# Changing a minibinder against a Verrucomicrobiota fructosamine kinase family protein

Target, a fructosamine kinase family protein from Verrucomicrobiota: MWKTIEKAIEQAEGGRFEILNRSSIAGGCINDAQRLDGADTSYFVKTNDASFLPLFEAEADALREIAASKTIRVPSPICHGMATTDLAYLVLEYVEIGSGTASSQQSLGECLAHMHQERKPHYGWNKDNAIGSTPQPNQPEQDWAVFFRDQRLRFQFELAEKKGKRFRGSEHLLKEVPALLDGHDTFPSLLHGDLWGGNAACDREGNPFVFDPATYYGDRETDLAFTEMFGGFTADFRKAYVKIFPLDVGYQRRKILYNLYHLLNHFNIFGGGYASSAQRSIDELI

Starting minibinder: MRRSLSAYYFRKYAKMHVNFFRHNDGDFTPEEVIEQFREFAEDNTDDPELAEQLLEEFEALLRKR

The predicted pose of the binder on its target:
């Protein structure tokens, strides 16, 4: 399989490439994520079951779309395909992670604010993708409240029902989404879509970069809300962002609404106490 | 439809799950958090050796708190 990936890199880059060394990024499983070292260039390789090939294709397209905005650094997608009949791969540029600083957080906020100024006529994207392991629909829609209600919240509530969980007040909340978003100044912004501290870093020169996107065009405040959920983004990040692109009035309540999507997704992945957190958010919003 | 996840995604979800536990006021015991991750691993891979390795890594990450 590594000969297949080596040949695919040669074809994509238009020159010879020989794998001189392979190392695990997180230490452990050699087949899942590796750094590939050639003579002059290193790559990051993800592998997974063959059924993940469409998700790797969507990730490559998302990275290309963010890169085309020329606002924030992402790893360049190099190639993707089948390494064997059972194993899919995605090859990305390898970016060495440096130590975060106040300056790198300021730069992250500035770059993200510029990325969020990239816009499209409609919410959604040209294809469905995934957020983590969960399907994420992206059907084009003109109305943000309709999009968020139906393709974000309702979708997750229905997944929860398939697992036997019906949240109290969920249908009432869904009816209230248009009112909760009424008067909010928003447009279809290019999003990262999964922007928590594990998906943002800086390189060794202190330049910010993001990775593992769940990209679509949506309300920029959804990206910001998620940066607050797990830590990893400092006051320097937030100050730099809002200097360029101030938050709209009422953000604190919209943050609760927007992060409910992620709480529901975590419930659908992990179960347990995420249900309590999701229920508290529903109760506060209705 | 069940999808098999790579170790990369398991480790990412492990970090996310630990961060949520630490960020919240302790609605869970450490034992509950470990069992939630075990169930997640068992539901999302058919490789029991990988699942066990990832669970050991998760427990180590959790203890570093």
């Amino acid at each position: 399989m590594w000969k297949t990936i080596e040949k695919a890199i040669e074809q994509a880059e238009g020159g010879r490439f020989e794998i001189l060394n392979r190392s695990s990024i997180a230490g452990g499983c050699i087949n899942d994520a590796q750094r590939l070292d050639g003579a002059d260039t290193s790559y990051f390789v993800k592998t997974n079951d063959a059924s993940f090939l469409p998700l790797f294709e969507a990730e490559a397209d998302a990275l290309r779309e963010i890169a085309a905005s020329k606002t924030i650094r992402v790893p360049s997608p190099i190639c993707h395909g089948m390494a064997t009949t059972d194993l899919a791969y995605l090859v990305l540029e390898y970016v060495e992670i440096g130590s975060g600083t106040a300056s790198s957080q300021q730069s992250l906020g500035e770059c993200l604010a510029h990325m969020h100024q990239e816009r499209k006529p409609h919410y959604g994207w040209n294809k469905d993708n995934a957020i983590g392991s969960t399907p994420q629909p992206n059907q084009p829609e003109q109305d943000w409240a309709v999009f968020f209600r139906d393709q974000r919240l309702r979708f997750q509530f229905e997944l929860a029902e398939k697992k036997g969980k019906r949240f109290r007040g969920s249908e009432h909340l869904l009816k209230e989404v248009p009112a909760l978003l009424d008067g909010h100044d928003t447009f279809p912004s290019l999003l990262h879509g999964d922007l928590w501290g594990g998906n943002a870093a800086c390189d060794r020169e202190g330049n910010p970069f993001v990775f593992d996107p769940a990209t679509y065009y949506g309300d920029r405040e959804t990206d910001l809300a998620f940066t607050e959920m797990f830590g990893g983004f400092t006051a320097d990040f937030r100050k730099a962002y809002v200097k360029i692109f101030p938050l709209d009035v009422g953000y604190q309540r919209r943050k609760i609404l927007y992060n409910l999507y992620h709480l529901l997704n975590h419930f659908n992945i992990f179960g347990g106490g995420y249900a309590s957190s999701a229920q508290r958010s529903i109760d506060e919003l209705i | 439809m069940r999808r098999s996840l790579s170790a990369y995604y398991f480790r990412k979800y492990a970090k996310m799950h630990v961060n949520f536990f630490r960020h919240n006021d302790g609605d869970f015991t450490p034992e509950e958090v470990i069992e939630q991750f075990r169930e997640f691993a068992e539901d999302n891979t058919d490789d029991p050796e990988l699942a066990e390795q990832l669970l050991e890594e998760f427990e180590a990450l959790l203890r570093k708190r």

All structures and effects on binding described here are computed predictions, not measurements.

## 1. S6N and F20E

The binder's loop residue S6 grazes target T47 and N48, while F20, in helix 1, rests against target M229, F230, L263 and Y274. Predicted binding resembles that of the starting design, which remains the incumbent.

E20 keeps only F230 and Y274. N6 meets target D32 and hydrogen-bonds to the T47 backbone, so a gain may be masking a loss.

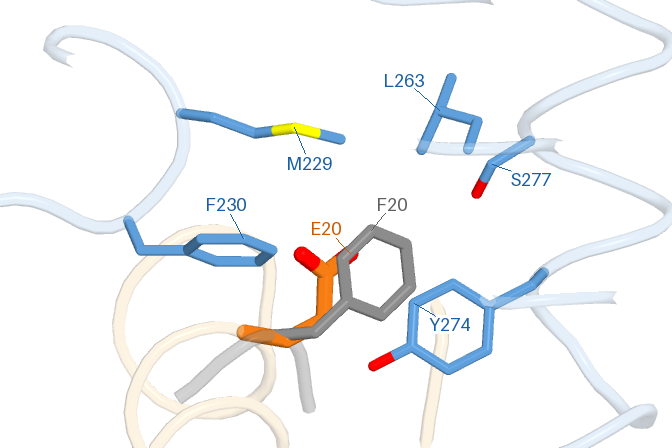
F20E beside target M229, F230, L263 and Y274, with the old side chain gray, the new one orange and target residues blue. Throughout, dashed lines are the polar contacts of just the one model drawn; the text goes by what most predictions agree on, which may be fewer bonds.

## 2. Y9A, F20Y, F28L and F40L

Besides F20, this variant alters Y9, which brushes target K46, N48, F56 and E59; F28, which lies against target G273; and F40, which covers target I269 and F270. The short version: likely no change in binding, so the incumbent stays.

Y20 gains a hydrogen bond to target S277 but loses M229. A9 leaves the interface, L28 only skims G273, and L40 preserves the hydrophobic contacts. These effects may cancel.

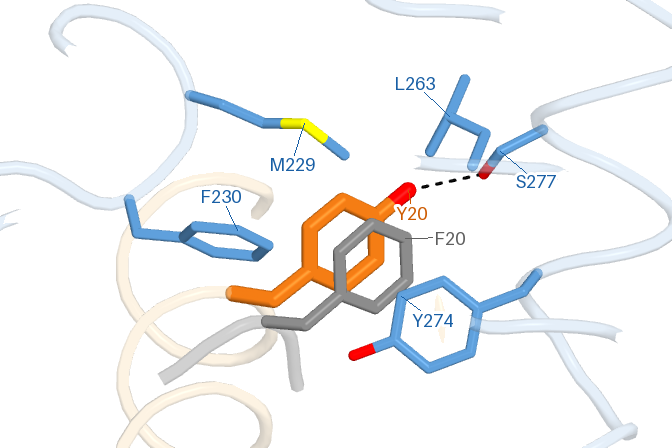
F20Y among target M229, F230, L263, Y274 and S277.

## 3. Q36Y

Q36, in binder helix 2, lightly touches the target stretch from F270 to G273. The predicted direction for binding is flat, and the change is dropped.

Tyrosine settles against target G272 and G273, but covering these glycines with a ring apparently adds little.

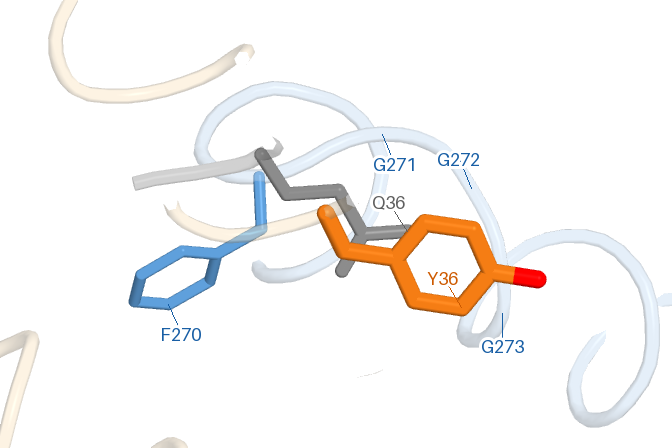
Q36Y beside target F270, G271, G272 and G273.

## 4. L5F

L5, in the binder's opening loop, has glancing contact with target N48 and F52. Phenylalanine is predicted to be neutral for binding and is not kept.

The ring merely brushes target D32, seemingly finding no pocket to fill.

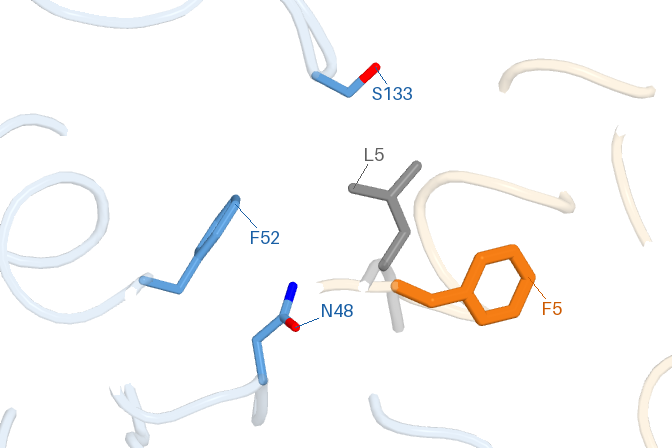
L5F near target N48, F52 and S133.

## 5. Y13W

Y13, in binder helix 1, lies against target G132 and F270 and hydrogen-bonds to the S133 backbone. Modelled binding matches that of the incumbent, which stays.

Tryptophan contacts all of these but lacks the hydrogen bond. Its broader surface may make up the difference.

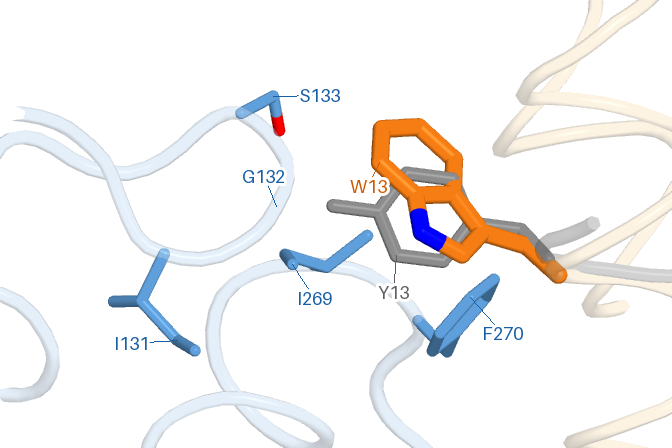
Y13W beside target G132, S133, I269 and F270.

## 6. F28Y

The binder's loop residue F28 leans on target G273. In short, binding is likely unchanged, and F28 stays.

Tyrosine makes the same contact, and its hydroxyl finds no target partner.

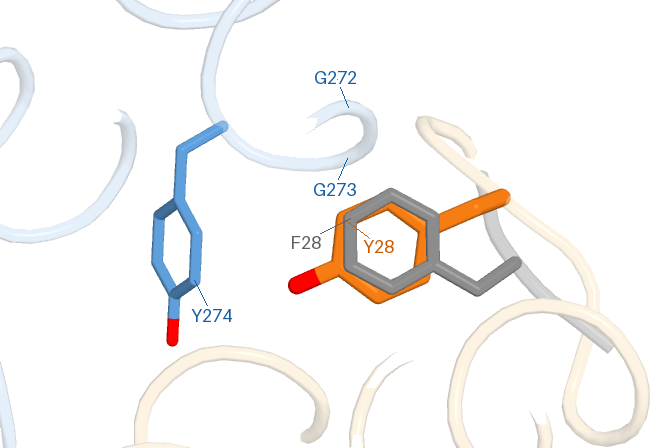
F28Y next to target G272, G273 and Y274.

## 7. L5V

Binder L5, with its faint hold on target N48 and F52, now shrinks. Predicted binding moves neither up nor down, so the incumbent stands.

Valine has no lasting contact with the target. With both larger and smaller residues tolerated, this position probably contributes little.

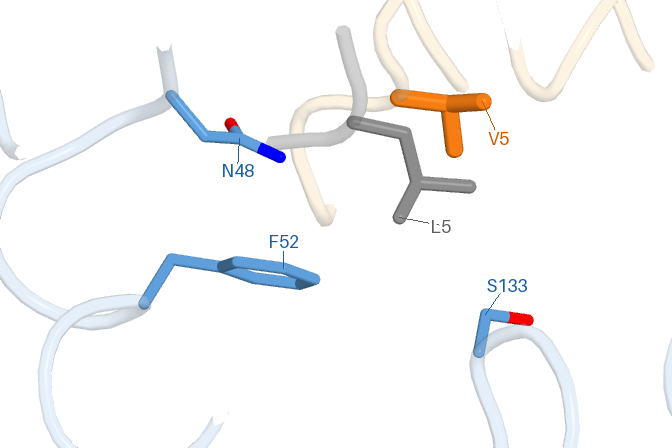
L5V near target N48, F52 and S133.

## 8. M16Q

M16, in binder helix 1, sits against target W196, F230 and H266. The change is predicted to benefit binding, and this variant becomes the incumbent.

Glutamine still lies against W196 and F230, and now hydrogen-bonds to H266. It is about as long as methionine, so it plausibly fills the same space while giving the histidine a polar partner. Binder residues 6 to 8 also gain contacts around target I30 and D32.

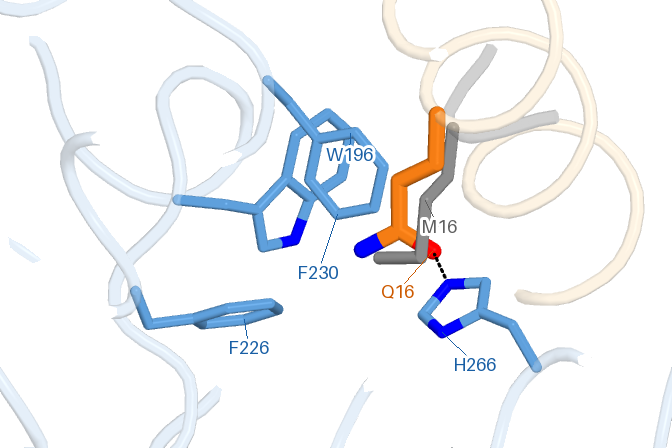
M16Q among target W196, F226, F230 and H266.

## 9. F20I

Binder F20 spans target M229, F230, L263 and Y274. Predicted binding trails that of the incumbent, so phenylalanine stays.

Isoleucine retains only F230 and Y274, perhaps because it is too short to span the patch. However, glutamate loses the same contacts without a predicted penalty when paired with S6N, so the contacts alone don't settle the matter.

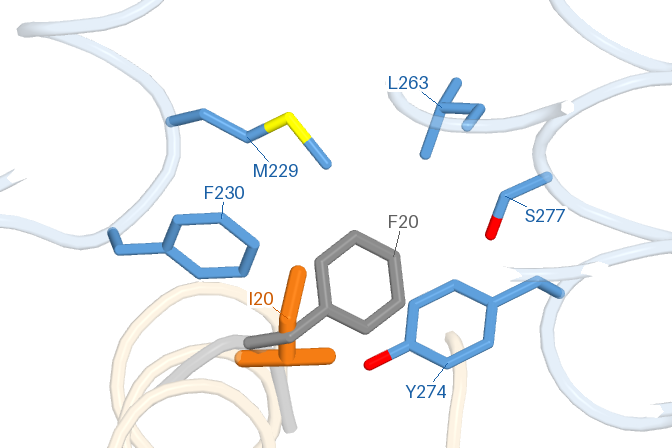
F20I among target M229, F230, L263 and Y274.

## 10. Y9L

In the incumbent, Y9 of helix 1 only grazes target N48. The short version: likely better binding, and Y9L carries forward.

Leucine nestles against target G132 and S133, although binder S6 loses its hydrogen bond to target D32. A medium-sized aliphatic side chain seems to fit this loop, which tyrosine misses and alanine fails to reach.

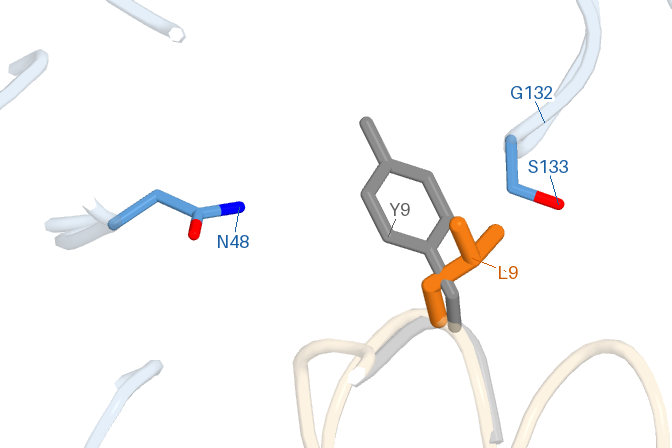
Y9L near target N48, G132 and S133.

## 11. N19A and F20Y

Binder N19 rests on target F230, and neighboring F20 covers M229, F230, L263 and Y274. The predicted direction for binding is upward, making this the new incumbent.

A19 keeps the F230 contact, and Y20 retains the whole patch while hydrogen-bonding to target S277. Binder H23 also engages target M229 and the E228 backbone. The hydroxyl and the nonpolar alanine both look well suited, but neither is tested alone, and F20Y is also part of the neutral variant 2.

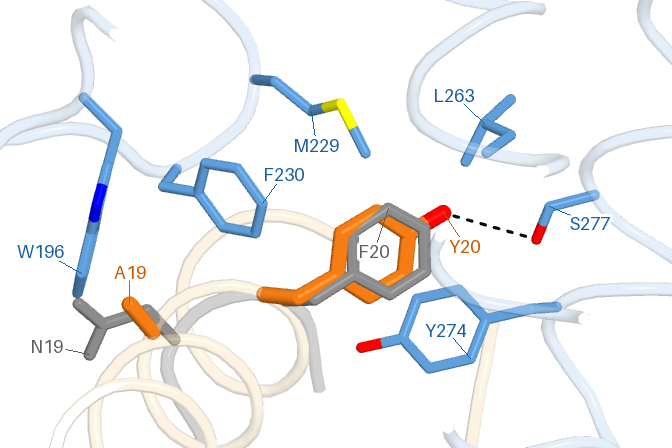
F20Y and N19A with target M229, F230, L263, Y274 and S277.

## 12. Y13Q, K15E, D27E and L50E

Binder Y13 hydrogen-bonds to target S133 and lies against I269 and F270, while K15 skims target W196. D27 hydrogen-bonds to target S277 and forms a salt bridge with R280, and L50, in helix 3, touches target I30. Together the changes are predicted to be neutral for binding, and none is kept.

Q13 preserves the S133 bonds but gives up the hydrophobic contacts. E15 and E27 behave like their predecessors, E50 leaves I30, and Y20 loses its S277 bond. Binder Q36 gains a bond to the target G271 backbone, but the contacts don't clearly explain why the losses cost so little.

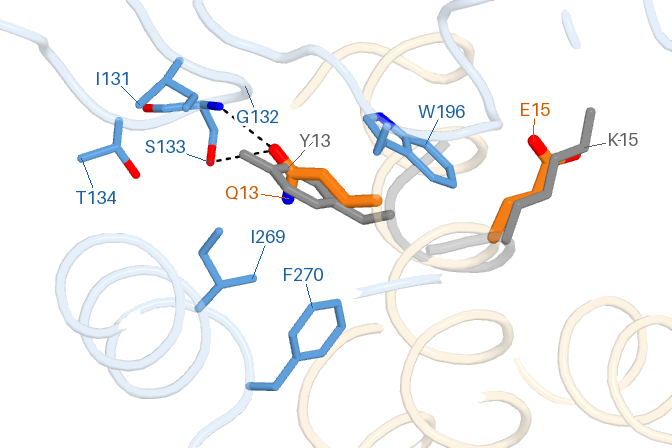
Y13Q and K15E with target S133, W196, I269 and F270.

## 13. R3S, S6K, K12Q and F40I

Binder R3 brushes target S133, and S6 brushes D32 and N48. K12 hydrogen-bonds to target N199 and forms a salt bridge with D212, while F40 covers target I269 and F270. Predicted binding falls far behind that of the incumbent, which stays.

The binder shifts on the target. Q12 makes only faint contacts, I40 keeps just F270, and S3 and K6 hold nothing. Losing the positive charge opposite D212 is a plausible cause, though this variant cannot isolate it.

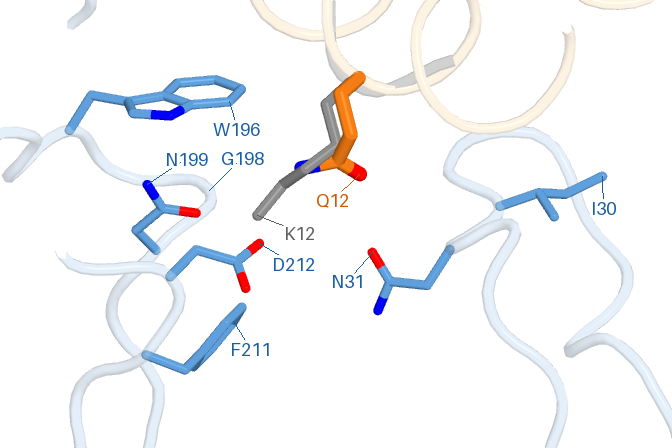
K12Q near target W196, G198, N199 and D212.

## 14. D25P, F28M, P30E and Q36E

Binder D25 and P30 have no persistent target partners. F28 rests on target G273 and Y274, and Q36 lightly touches the stretch from F270 to G273. In short, binding is likely better, and all these changes enter the incumbent.

E36 hydrogen-bonds to the target G273 backbone, M28 preserves the old contacts, and binder F37 meets target F270. A carboxylate is a good acceptor for a backbone NH, which may help. P25 and E30 remain off the interface but could affect the binder's shape, so the credit cannot be assigned.

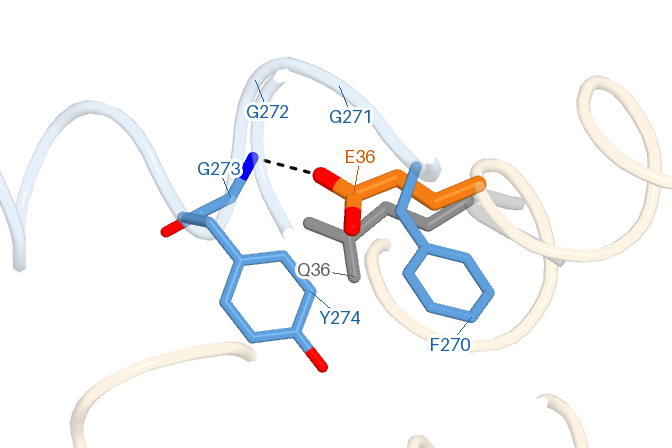
Q36E beside target F270, G271, G272 and G273.

## 15. Y8P

Y8, early in binder helix 1, fits against target A33, F44, K46 and D212. It hydrogen-bonds to D212 and, through its backbone, to D32. Predicted binding heads sharply downward, and the change is discarded.

Proline touches only target N31 and D32, and its neighbors A7 and L9 lose contacts too. Having neither an aromatic ring nor a backbone NH, it probably both empties the pocket and disrupts the bonding to D32.

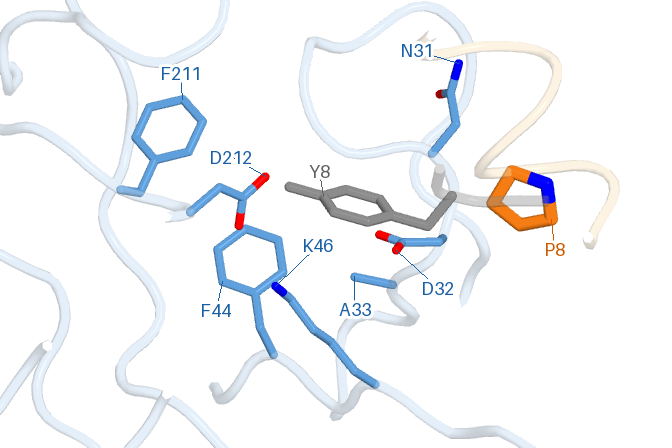
Y8P with target D32, A33, F44, K46 and D212.

## 16. D27E and D46S

Binder D27 pairs with target S277 and R280, whereas the binder's loop residue D46 has no regular target contact. The changes are predicted to be neutral for binding, so the incumbent stays.

E27 keeps both the hydrogen bond and the salt bridge, suggesting that either acid serves. S46 remains off the interface.

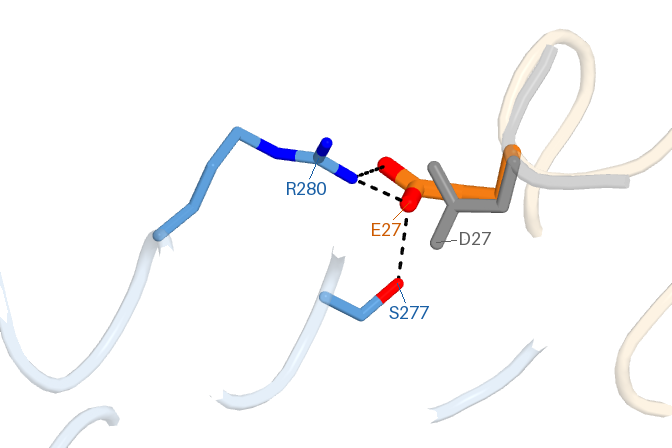
D27E with target S277 and R280.

The best design overall is variant 14, carrying Y9L, M16Q, N19A, F20Y, D25P, F28M, P30E and Q36E. It has a confidently modelled interface and is predicted to bind far better than the start.

Final sequence: MRRSLSAYLFRKYAKQHVAYFRHNPGDMTEEEVIEEFREFAEDNTDDPELAEQLLEEFEALLRKR

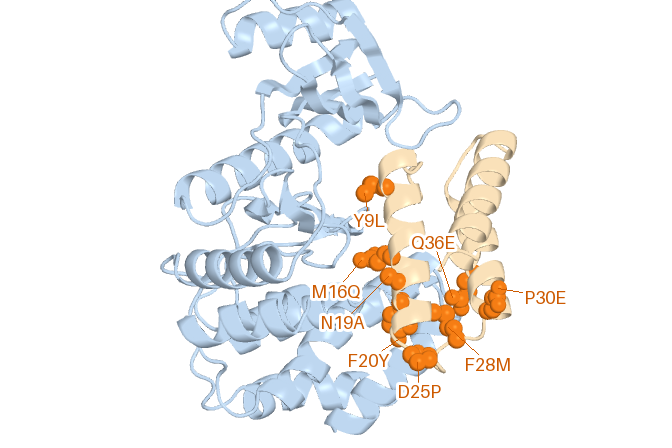
The final complex, with the target pale blue, the binder pale orange and side chains that differ from the start as orange spheres.

## What this target wants from a binder

The predictions favor an interface carried by helix 1. Keep Y8 against target A33, F44 and K46, with its backbone free to bond to D32, and keep K12's positive charge opposite target D212. The best-isolated gains come from leucine at 9, against target G132 and S133, and glutamine at 16, bonding to target H266. Position 20 suits an aromatic ring spanning target M229, F230, L263 and Y274, with tyrosine favored alongside A19.

In support, the best model has H17 bonding to target Y274, an acid at 27 facing R280, E36 at the G273 backbone, and hydrophobic residues at 37 and 40 over F270.

The predictions argue against proline at 8, isoleucine at 20 and, less certainly, removing the charge at 12. Extra bulk at 5, 13, 28 or 36 brings no predicted gain.